# Side-chain swaps in a nanobody directed at a phage envelope protein

The target was a phage envelope protein, or possibly one domain of it, with the sequence: MFTLEQIKQAYDKVKTETDFAIYIQELIDLGIHGYDTFITDGRVVYYGDTDHEVSTAKKYEQLSVAATANKERFIESLVMHEGGQTDYYTFCQQASQSGIAKCRIDIIEMTSTYLTPEGDPIVIEKIPV

The starting binder was a 121-residue nanobody with the sequence: EVQLVESGGGVVQPGRSLRLSCAASGFKISDFRMHWVRQAPGKGLEWIGIILTDGTTYYNPSLKSLVTISRDDSTNTLYLQMNSLRAEDTAIYYCARSVLRGGLGKGPIYWGKGTLVTVSS

Computed backbone of the complex, before any changes:
Amino acid sequence: MFTLEQIKQAYDKVKTETDFAIYIQELIDLGIHGYDTFITDGRVVYYGDTDHEVSTAKKYEQLSVAATANKERFIESLVMHEGGQTDYYTFCQQASQSGIAKCRIDIIEMTSTYLTPEGDPIVIEKIPV
Amino acid sequence: EVQLVESGGGVVQPGRSLRLSCAASGFKISDFRMHWVRQAPGKGLEWIGIILTDGTTYYNPSLKSLVTISRDDSTNTLYLQMNSLRAEDTAIYYCARSVLRGGLGKGPIYWGKGTLVTVSS
Repeated sequence: MFTLEQIKQAYDKVKTETDFAIYIQELIDLGIHGYDTFITDGRVVYYGDTDHEVSTAKKYEQLSVAATANKERFIESLVMHEGGQTDYYTFCQQASQSGIAKCRIDIIEMTSTYLTPEGDPIVIEKIPV
Repeated sequence: EVQLVESGGGVVQPGRSLRLSCAASGFKISDFRMHWVRQAPGKGLEWIGIILTDGTTYYNPSLKSLVTISRDDSTNTLYLQMNSLRAEDTAIYYCARSVLRGGLGKGPIYWGKGTLVTVSS
């Protein structure tokens, strides 16, 4: 069964985008099928084949998520953050205000999906190989 | 290797139109979110807009009526059409590929070297 310490050791190796592909392979080798990064409190929950899950600690007090998703506002927030205009916590505030609760990395499907609390996908993209 | 090369900049008169190109190599532009940003002299970065993998576009509301983003998958090229150019549109224009790091915070953004547009009489 995989542990947070094993995941942390894999994570600590990531310095560049090329290292992200290596990180994903190490997670596969640990039996991890994916993980959810929670916009609402900053925890990351890793999951695999079984009911076994591991979760990091919360990073901040839980943010409220708007009842109605706004894809356009979310994309603006995402692009601003990806362009270096906002820090991560600010992005999380904006994303939750736009109806987003978490981002799911699915290693089996190699996708990254931003989801509402109800599990509705708002943005789906392929992870580069 | 991944490369982005912007071109099409130069000196242009106010009121004219200009199309910028961004030639991509090392990846297919249709597989990633691609965006345009600009930086005017002495100013911070201003994002212009984004084209999603499904072709949907989204623009900075302050620029929406003046710009259009498109791409040609057969030539692996991203375009920025700018109309009714003004002096305040003078800037270095960059295309970028967004990447995701999932749970790792902001990932690296692949910026091209930029192309200078000068709007001057």

The site spanned helices and strands of the target and mixed acidic with nonpolar surface. Target Glu82 and Glu125 formed salt bridges with binder Arg33 in CDR1, while target Glu17 paired with Arg97 in CDR3. A helical stretch of the target carrying Ile75, Glu76 and Val79 lay against binder Trp47, Ile50 and Tyr58. Residues are numbered sequentially along each chain, without an antibody numbering scheme.

All structures and binding effects described here were computed rather than measured and, however credible, remain predictions. In each round a script made one swap in the working design, the best binder up to that point.

## Round 1: Arg33 to Phe

The Arg33 to Phe swap was predicted to fall behind the starting design. It removed the positive charge that had paired with target Glu82 and Glu125, a likely cost in this setting. The variant could not be placed reliably on the target, so the ring's own contacts were unknown.

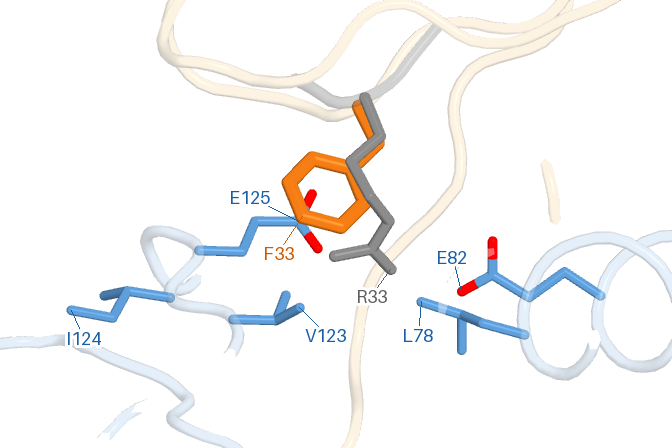
Binder Arg33 (gray) to Phe (orange), with target residues in blue, including Leu78, Glu82 and Glu125. Dashes in these pictures mark polar contacts in a single prediction; only those that persist from model to model count as bonds in the text.

## Round 2: Gly105 to Glu

Changing Gly105 to Glu in CDR3 left the modelled complex about as stable as before. Both residues only grazed target Tyr88, suggesting that the new side chain had little to engage. Binder Pro108 lost contact with target Glu17 at no evident cost, and the swap was not kept.

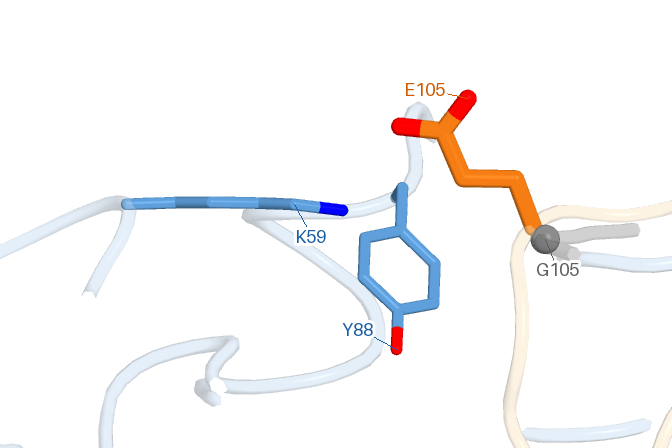
Binder Gly105 to Glu, with target Lys59 and Tyr88.

## Round 3: Ile50 to Phe

The predicted effect of Ile50 to Phe on affinity was detrimental. This CDR2 isoleucine had rested against target Val79, whereas the variant gave no dependable binding arrangement. Since both side chains are nonpolar, the ring's size or shape may have been the difficulty.

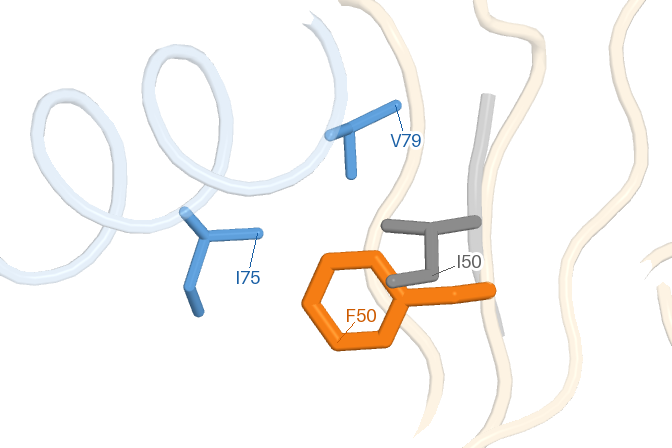
Binder Ile50 to Phe, with target Ile75 and Val79.

## Round 4: Ile109 to Trp

With Ile109 swapped to Trp, the nanobody was predicted to bind better, and this variant became the working design. The CDR3 isoleucine had touched target Glu82, while the larger indole lay against Val79 and Gly83. The binder also shifted, and its Lys64 gained a salt bridge to target Glu72. Valine and glycine offer a suitable surface for a flat ring, but the benefit could equally have come from the repositioning.

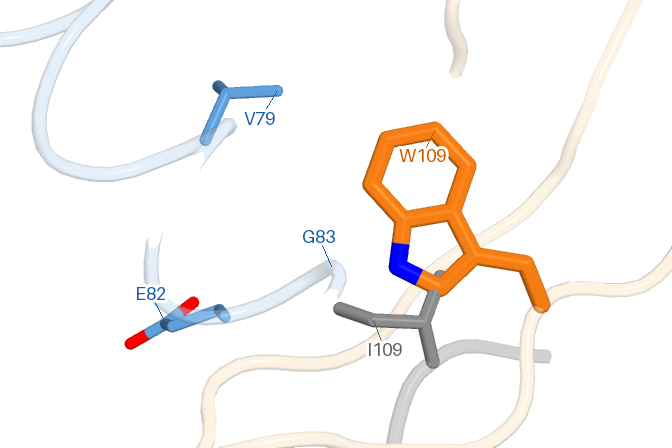
Binder Ile109 to Trp, with target Val79, Glu82 and Gly83.

## Round 5: Leu100 to Arg

After the Leu100 to Arg swap, the binder was expected to bind far less tightly. The leucine, in CDR3, had nestled against target Phe20, Ser112 and Glu125, and no reliable complex emerged with arginine. Despite the nearby glutamate, a long, charged side chain probably suited this partly nonpolar spot poorly.

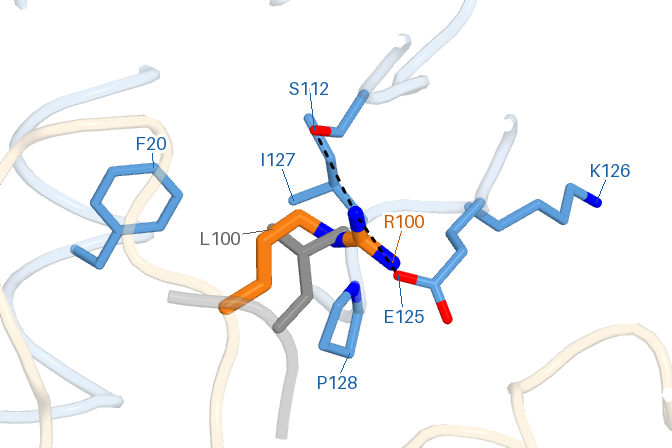
Binder Leu100 to Arg, with target Phe20, Ser112, Glu125, Ile127 and Pro128.

## Round 6: Lys106 to Asp

If tested, Lys106 to Asp would be expected to trail the working design. The CDR3 lysine had lain against target Gly84, while aspartate contacted His81 and made a backbone hydrogen bond to it. Some contacts formed elsewhere, but binder Gly102 lost its hydrogen bond to target Tyr35, and binder Leu104 left target Phe20. These losses, or the added negative charge near target Glu82, may have outweighed the gains.

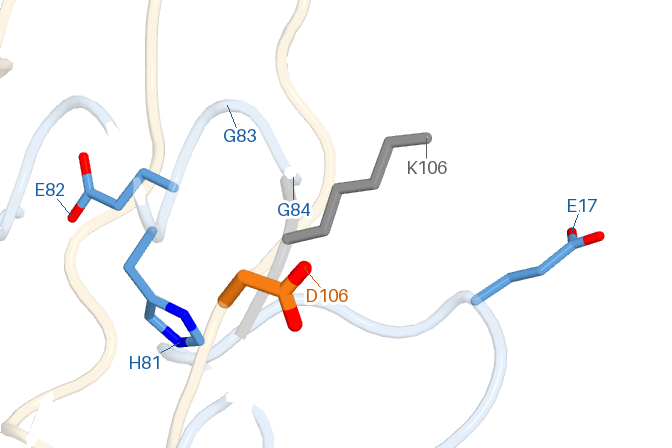
Binder Lys106 to Asp, with target Glu17, His81, Glu82 and Gly84.

## Round 7: Arg33 to Trp

The Arg33 to Trp swap destabilized the modelled complex. Tryptophan spread across target Ile75, Leu78, Val123 and Glu125 and hydrogen-bonded to the last, but both of arginine's salt bridges were gone. The binder moved, allowing its Asp31 to pair with target Lys126. In this background, the added contacts apparently did not repay the loss of charge pairing at position 33.

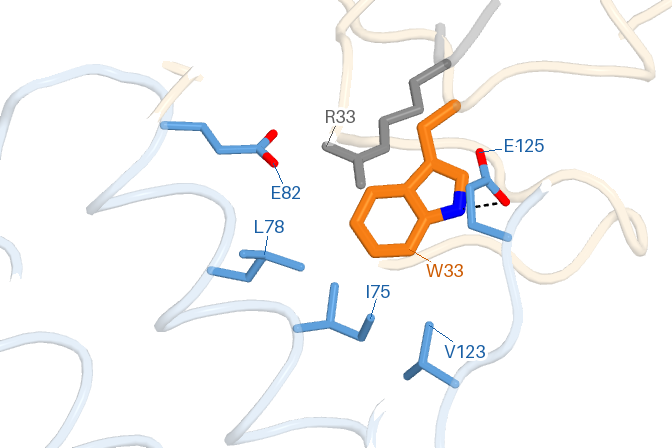
Binder Arg33 to Trp, with target Ile75, Leu78, Glu82, Val123 and Glu125.

## Round 8: Leu52 to Lys

The computed effect of Leu52 to Lys on affinity was strongly detrimental. This CDR2 leucine had leaned on target Glu125, so a lysine might in principle have formed a salt bridge, yet the variant found no trustworthy placement. One reading is that the position needed nonpolar packing, which even the carbon stem of a glutamate can provide.

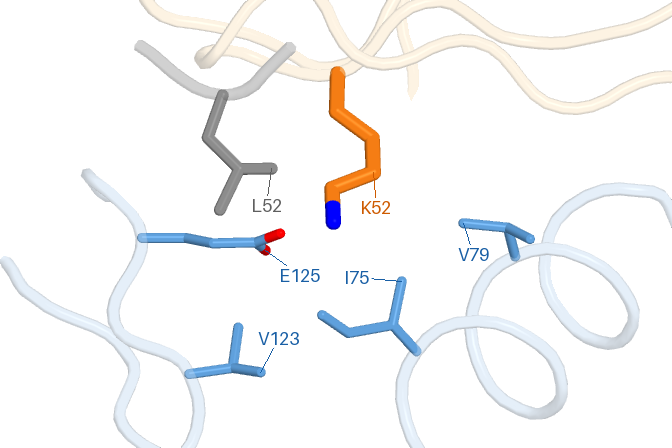
Binder Leu52 to Lys, with target Ile75, Val79, Val123 and Glu125.

## Round 9: Arg33 to His

With Arg33 changed to His, the nanobody was predicted to bind worse. Histidine, shorter and mostly uncharged at neutral pH, touched target Val123 and Glu125 but replaced neither salt bridge. The binder shifted, gaining some contacts and losing others, including the pairing of its Lys64 with target Glu72. As with tryptophan, the lost charge seemed to go uncompensated.

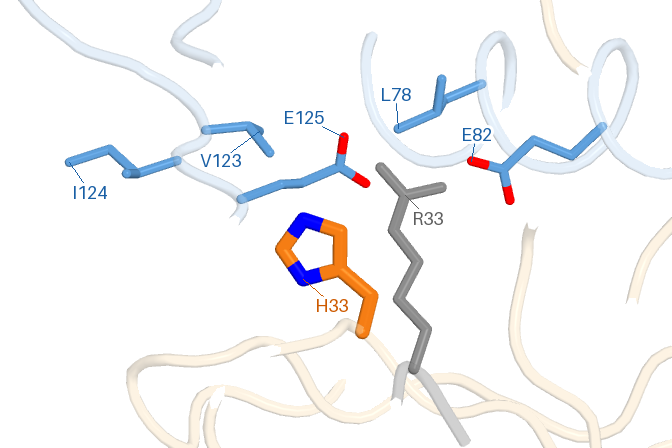
Binder Arg33 to His, with target Leu78, Glu82, Val123 and Glu125.

## Round 10: Leu100 to Tyr

The Leu100 to Tyr variant was predicted to come out behind the working design. Tyrosine kept the contacts with target Phe20 and Ser112, exchanged Glu125 for Ile105 and Pro128, and added a hydrogen bond to Ser112. These contacts did not explain the decline. Alongside the larger penalty for arginine, the result suggested a preference for a moderately sized aliphatic residue.

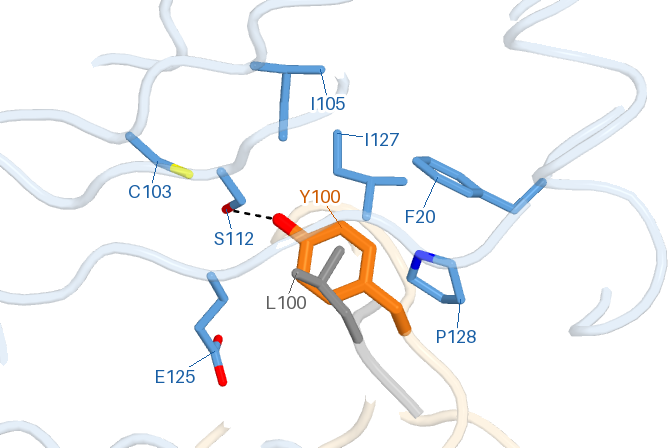
Binder Leu100 to Tyr, with target Phe20, Ile105, Ser112, Glu125 and Pro128.

## Round 11: Trp109 to Thr

Swapping Trp109 to Thr left the computed stability of the complex essentially unchanged. Threonine gave up the contacts with target Val79 and Gly83 and only brushed Glu17. The binder resettled, however, with its His35 against target Glu82 and its Trp47 against target Gly83 and Gln85. This rearrangement may have compensated, implying that the indole's contacts were not essential. The working design retained Trp109.

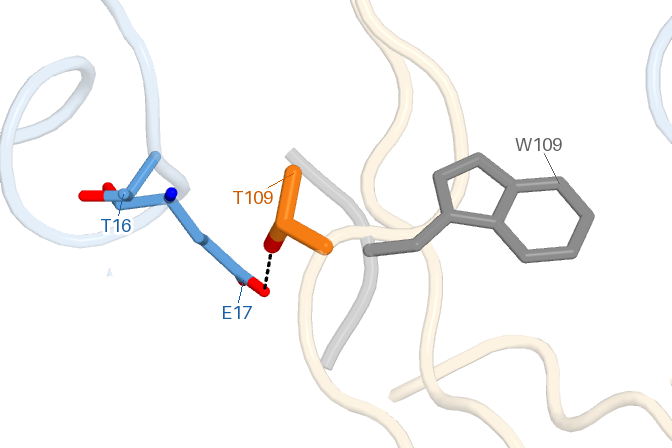
Binder Trp109 to Thr, with the old binder superposed on the new pose and target Thr16 and Glu17 shown.

## Round 12: Leu104 to Ser

The Leu104 to Ser swap was detrimental to predicted affinity. The CDR3 leucine had occupied a hydrophobic patch formed by target Tyr11, Val14, Phe20 and Tyr23, whereas serine made only a backbone hydrogen bond to His81. Binder Gly102 also lost its hydrogen bond to target Tyr35. A small polar residue probably could not anchor the loop as leucine had.

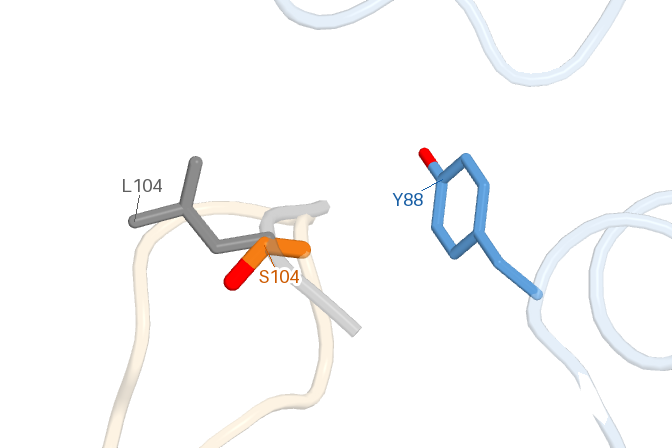
Binder Leu104 to Ser, with the old binder superposed on the new pose and target Tyr88 shown.

## Round 13: Tyr59 to Lys

With Tyr59 swapped to Lys, the binder was expected to bind about as tightly as before. The CDR2 tyrosine had only skimmed target Glu72, and lysine made no lasting contact despite its complementary charge. The position appeared peripheral, and tyrosine stayed.

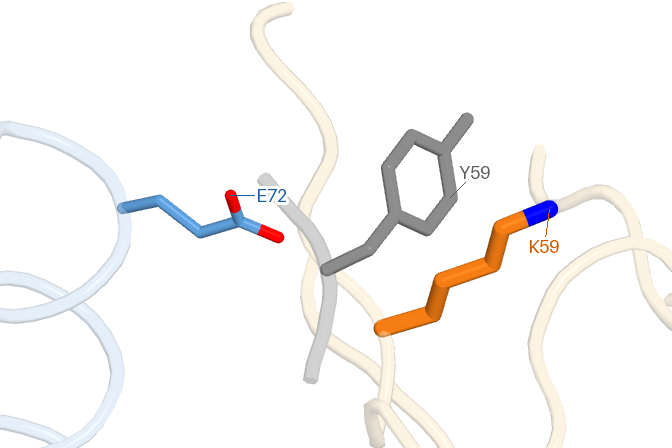
Binder Tyr59 to Lys, with target Glu72.

## Round 14: Pro108 to Asn

If tested, Pro108 to Asn would be expected to finish level with the working design. The CDR3 proline had rested on target Glu17, and asparagine made a backbone hydrogen bond to the same residue. One modest interaction seemed to stand in for another, and the swap was not carried forward.

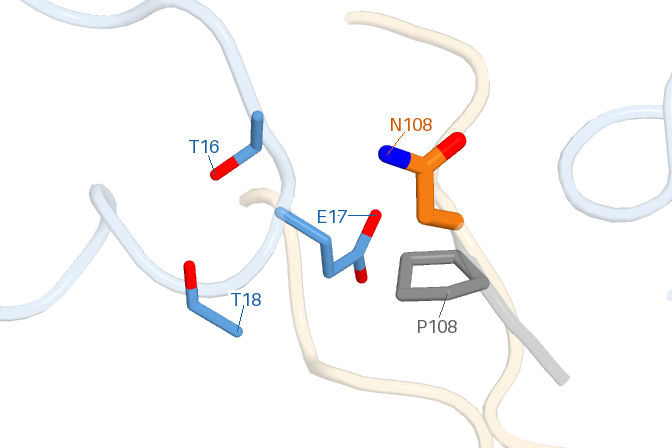
Binder Pro108 to Asn, with target Thr16, Glu17 and Thr18.

## Round 15: Thr56 to Tyr

The Thr56 to Tyr swap stabilized the modelled complex and joined Trp109 in the working design. The CDR2 threonine had made no persistent contact, whereas tyrosine reached target Lys71 and Ile75. Its ring probably helped by covering the isoleucine and the lysine's aliphatic stem. The binder shifted as well, pairing its Asp31 with target Lys126 while its Tyr58 left target Lys71, so the gain may not have been entirely local.

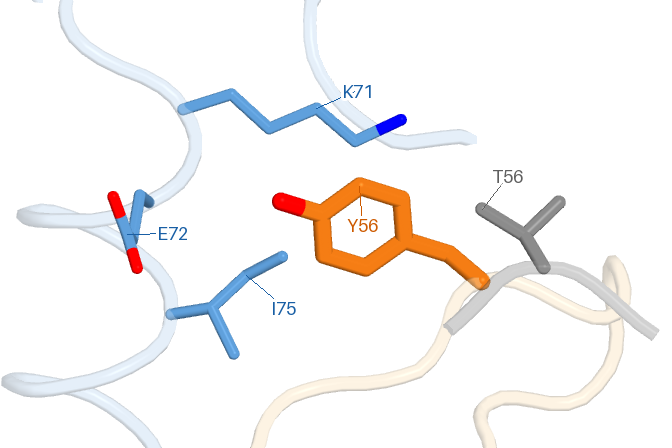
Binder Thr56 to Tyr, with target Lys71, Glu72 and Ile75.

## Round 16: Arg33 to Phe

No appreciable effect on affinity was expected when Arg33 to Phe was repeated in this working design. The salt bridges disappeared, but phenylalanine lay against target Leu78, Val123 and Glu125, with a backbone hydrogen bond to Glu125. As the binder moved, the backbone of its Asp31 bonded to that of target Lys126.

The same swap had been unfavorable in round 1, before Trp109 and Tyr56 were present. Those residues may have supported an arrangement in which nonpolar packing could replace charge pairing, although their separate roles were not resolved. Arg33 was retained.

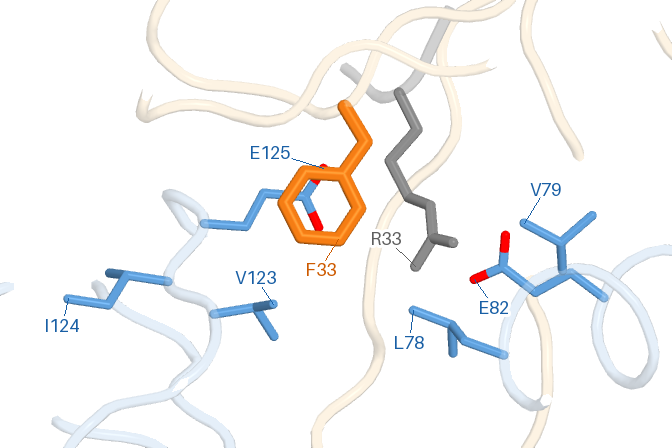
Binder Arg33 to Phe, with target Leu78, Val79, Glu82, Val123 and Glu125.

## Round 17: Ser98 to His

With Ser98 swapped to His, the nanobody was predicted to bind better, and the change entered the working design. The CDR3 serine had both touched and hydrogen-bonded to target Glu82, while histidine kept only the packing, so the local contacts did not explain the gain. The accompanying shift may have mattered more. Binder Arg33 reached target Leu78, and binder Asp31 traded its salt bridge with target Lys126 for packing and a hydrogen bond between their backbones.

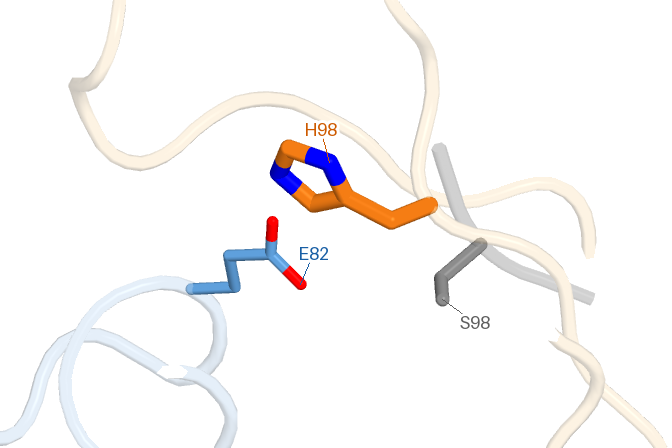
Binder Ser98 to His, with target Glu82.

## Round 18: Pro108 to Asn

When Pro108 to Asn was repeated, the binder was expected to bind less tightly. Neither residue held a lasting contact with the target at this stage. Elsewhere, binder Tyr56 lost its hold on target Glu72 and Ile75, and binder Leu100 lost a backbone hydrogen bond to target Glu17. Proline restricts backbone motion, and that restraint, dispensable in round 14, may have become useful once Tyr56 and His98 were present.

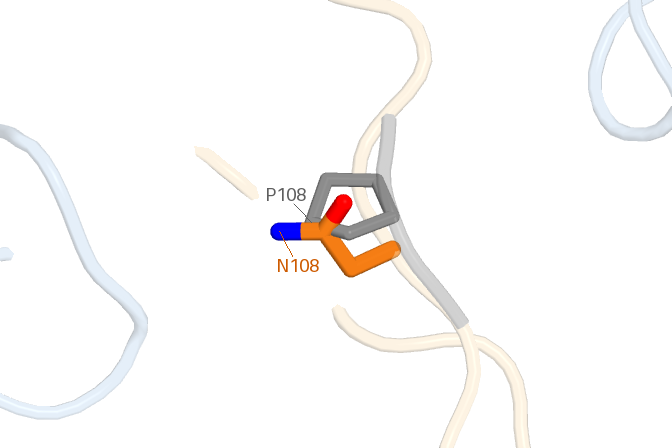
Binder Pro108 to Asn, with no target residue near enough to be drawn.

## The resulting design and the target's preferences

The best design was that of round 17, combining Ile109 to Trp, Thr56 to Tyr and Ser98 to His. It ranked far above the starting nanobody, and its interface was predicted with confidence.

Its sequence was: EVQLVESGGGVVQPGRSLRLSCAASGFKISDFRMHWVRQAPGKGLEWIGIILTDGYTYYNPSLKSLVTISRDDSTNTLYLQMNSLRAEDTAIYYCARHVLRGGLGKGPWYWGKGTLVTVSS

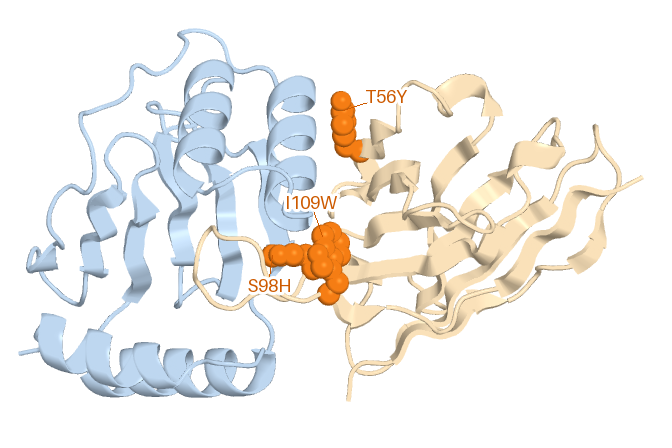
The whole final complex, with the target in pale blue, the binder in pale orange and binder Tyr56, His98 and Trp109 as orange spheres.

The predictions favored a binder that met the target's acidic residues with complementary partners while covering the nonpolar surface between them. In the final model, binder Arg33 bridged target Glu82 and Glu125, and binder Arg97 and Tyr110 held target Glu17. Arginine was the most dependable residue at position 33, with phenylalanine matching it only in a later background.

Along the target helix, the predictions favored a tyrosine at binder position 56, long enough to join Tyr58 against target Glu72 and Ile75, and histidine over serine at position 98, beside target Glu82. At binder position 109, tryptophan was preferred to isoleucine, although threonine did about as well, so bulk was not a clear requirement. Leucine was the preferred residue among those tried at binder positions 52, 100 and 104. Of these, Leu100 finished against target Phe20, Ile127 and Pro128, and Leu104 against target Thr37, Tyr88, Cys103 and Tyr114.

The binder changes that the predictions disfavored were charged or polar replacements for those leucines, a phenylalanine at position 50, an aspartate at position 106 and, in the final background, the loss of Pro108. Adding charge at the peripheral positions 59 and 105 brought no benefit. Although the site was rich in glutamate, a nearby acid did not make a new positive charge favorable, least of all where it displaced a leucine already in contact with the target.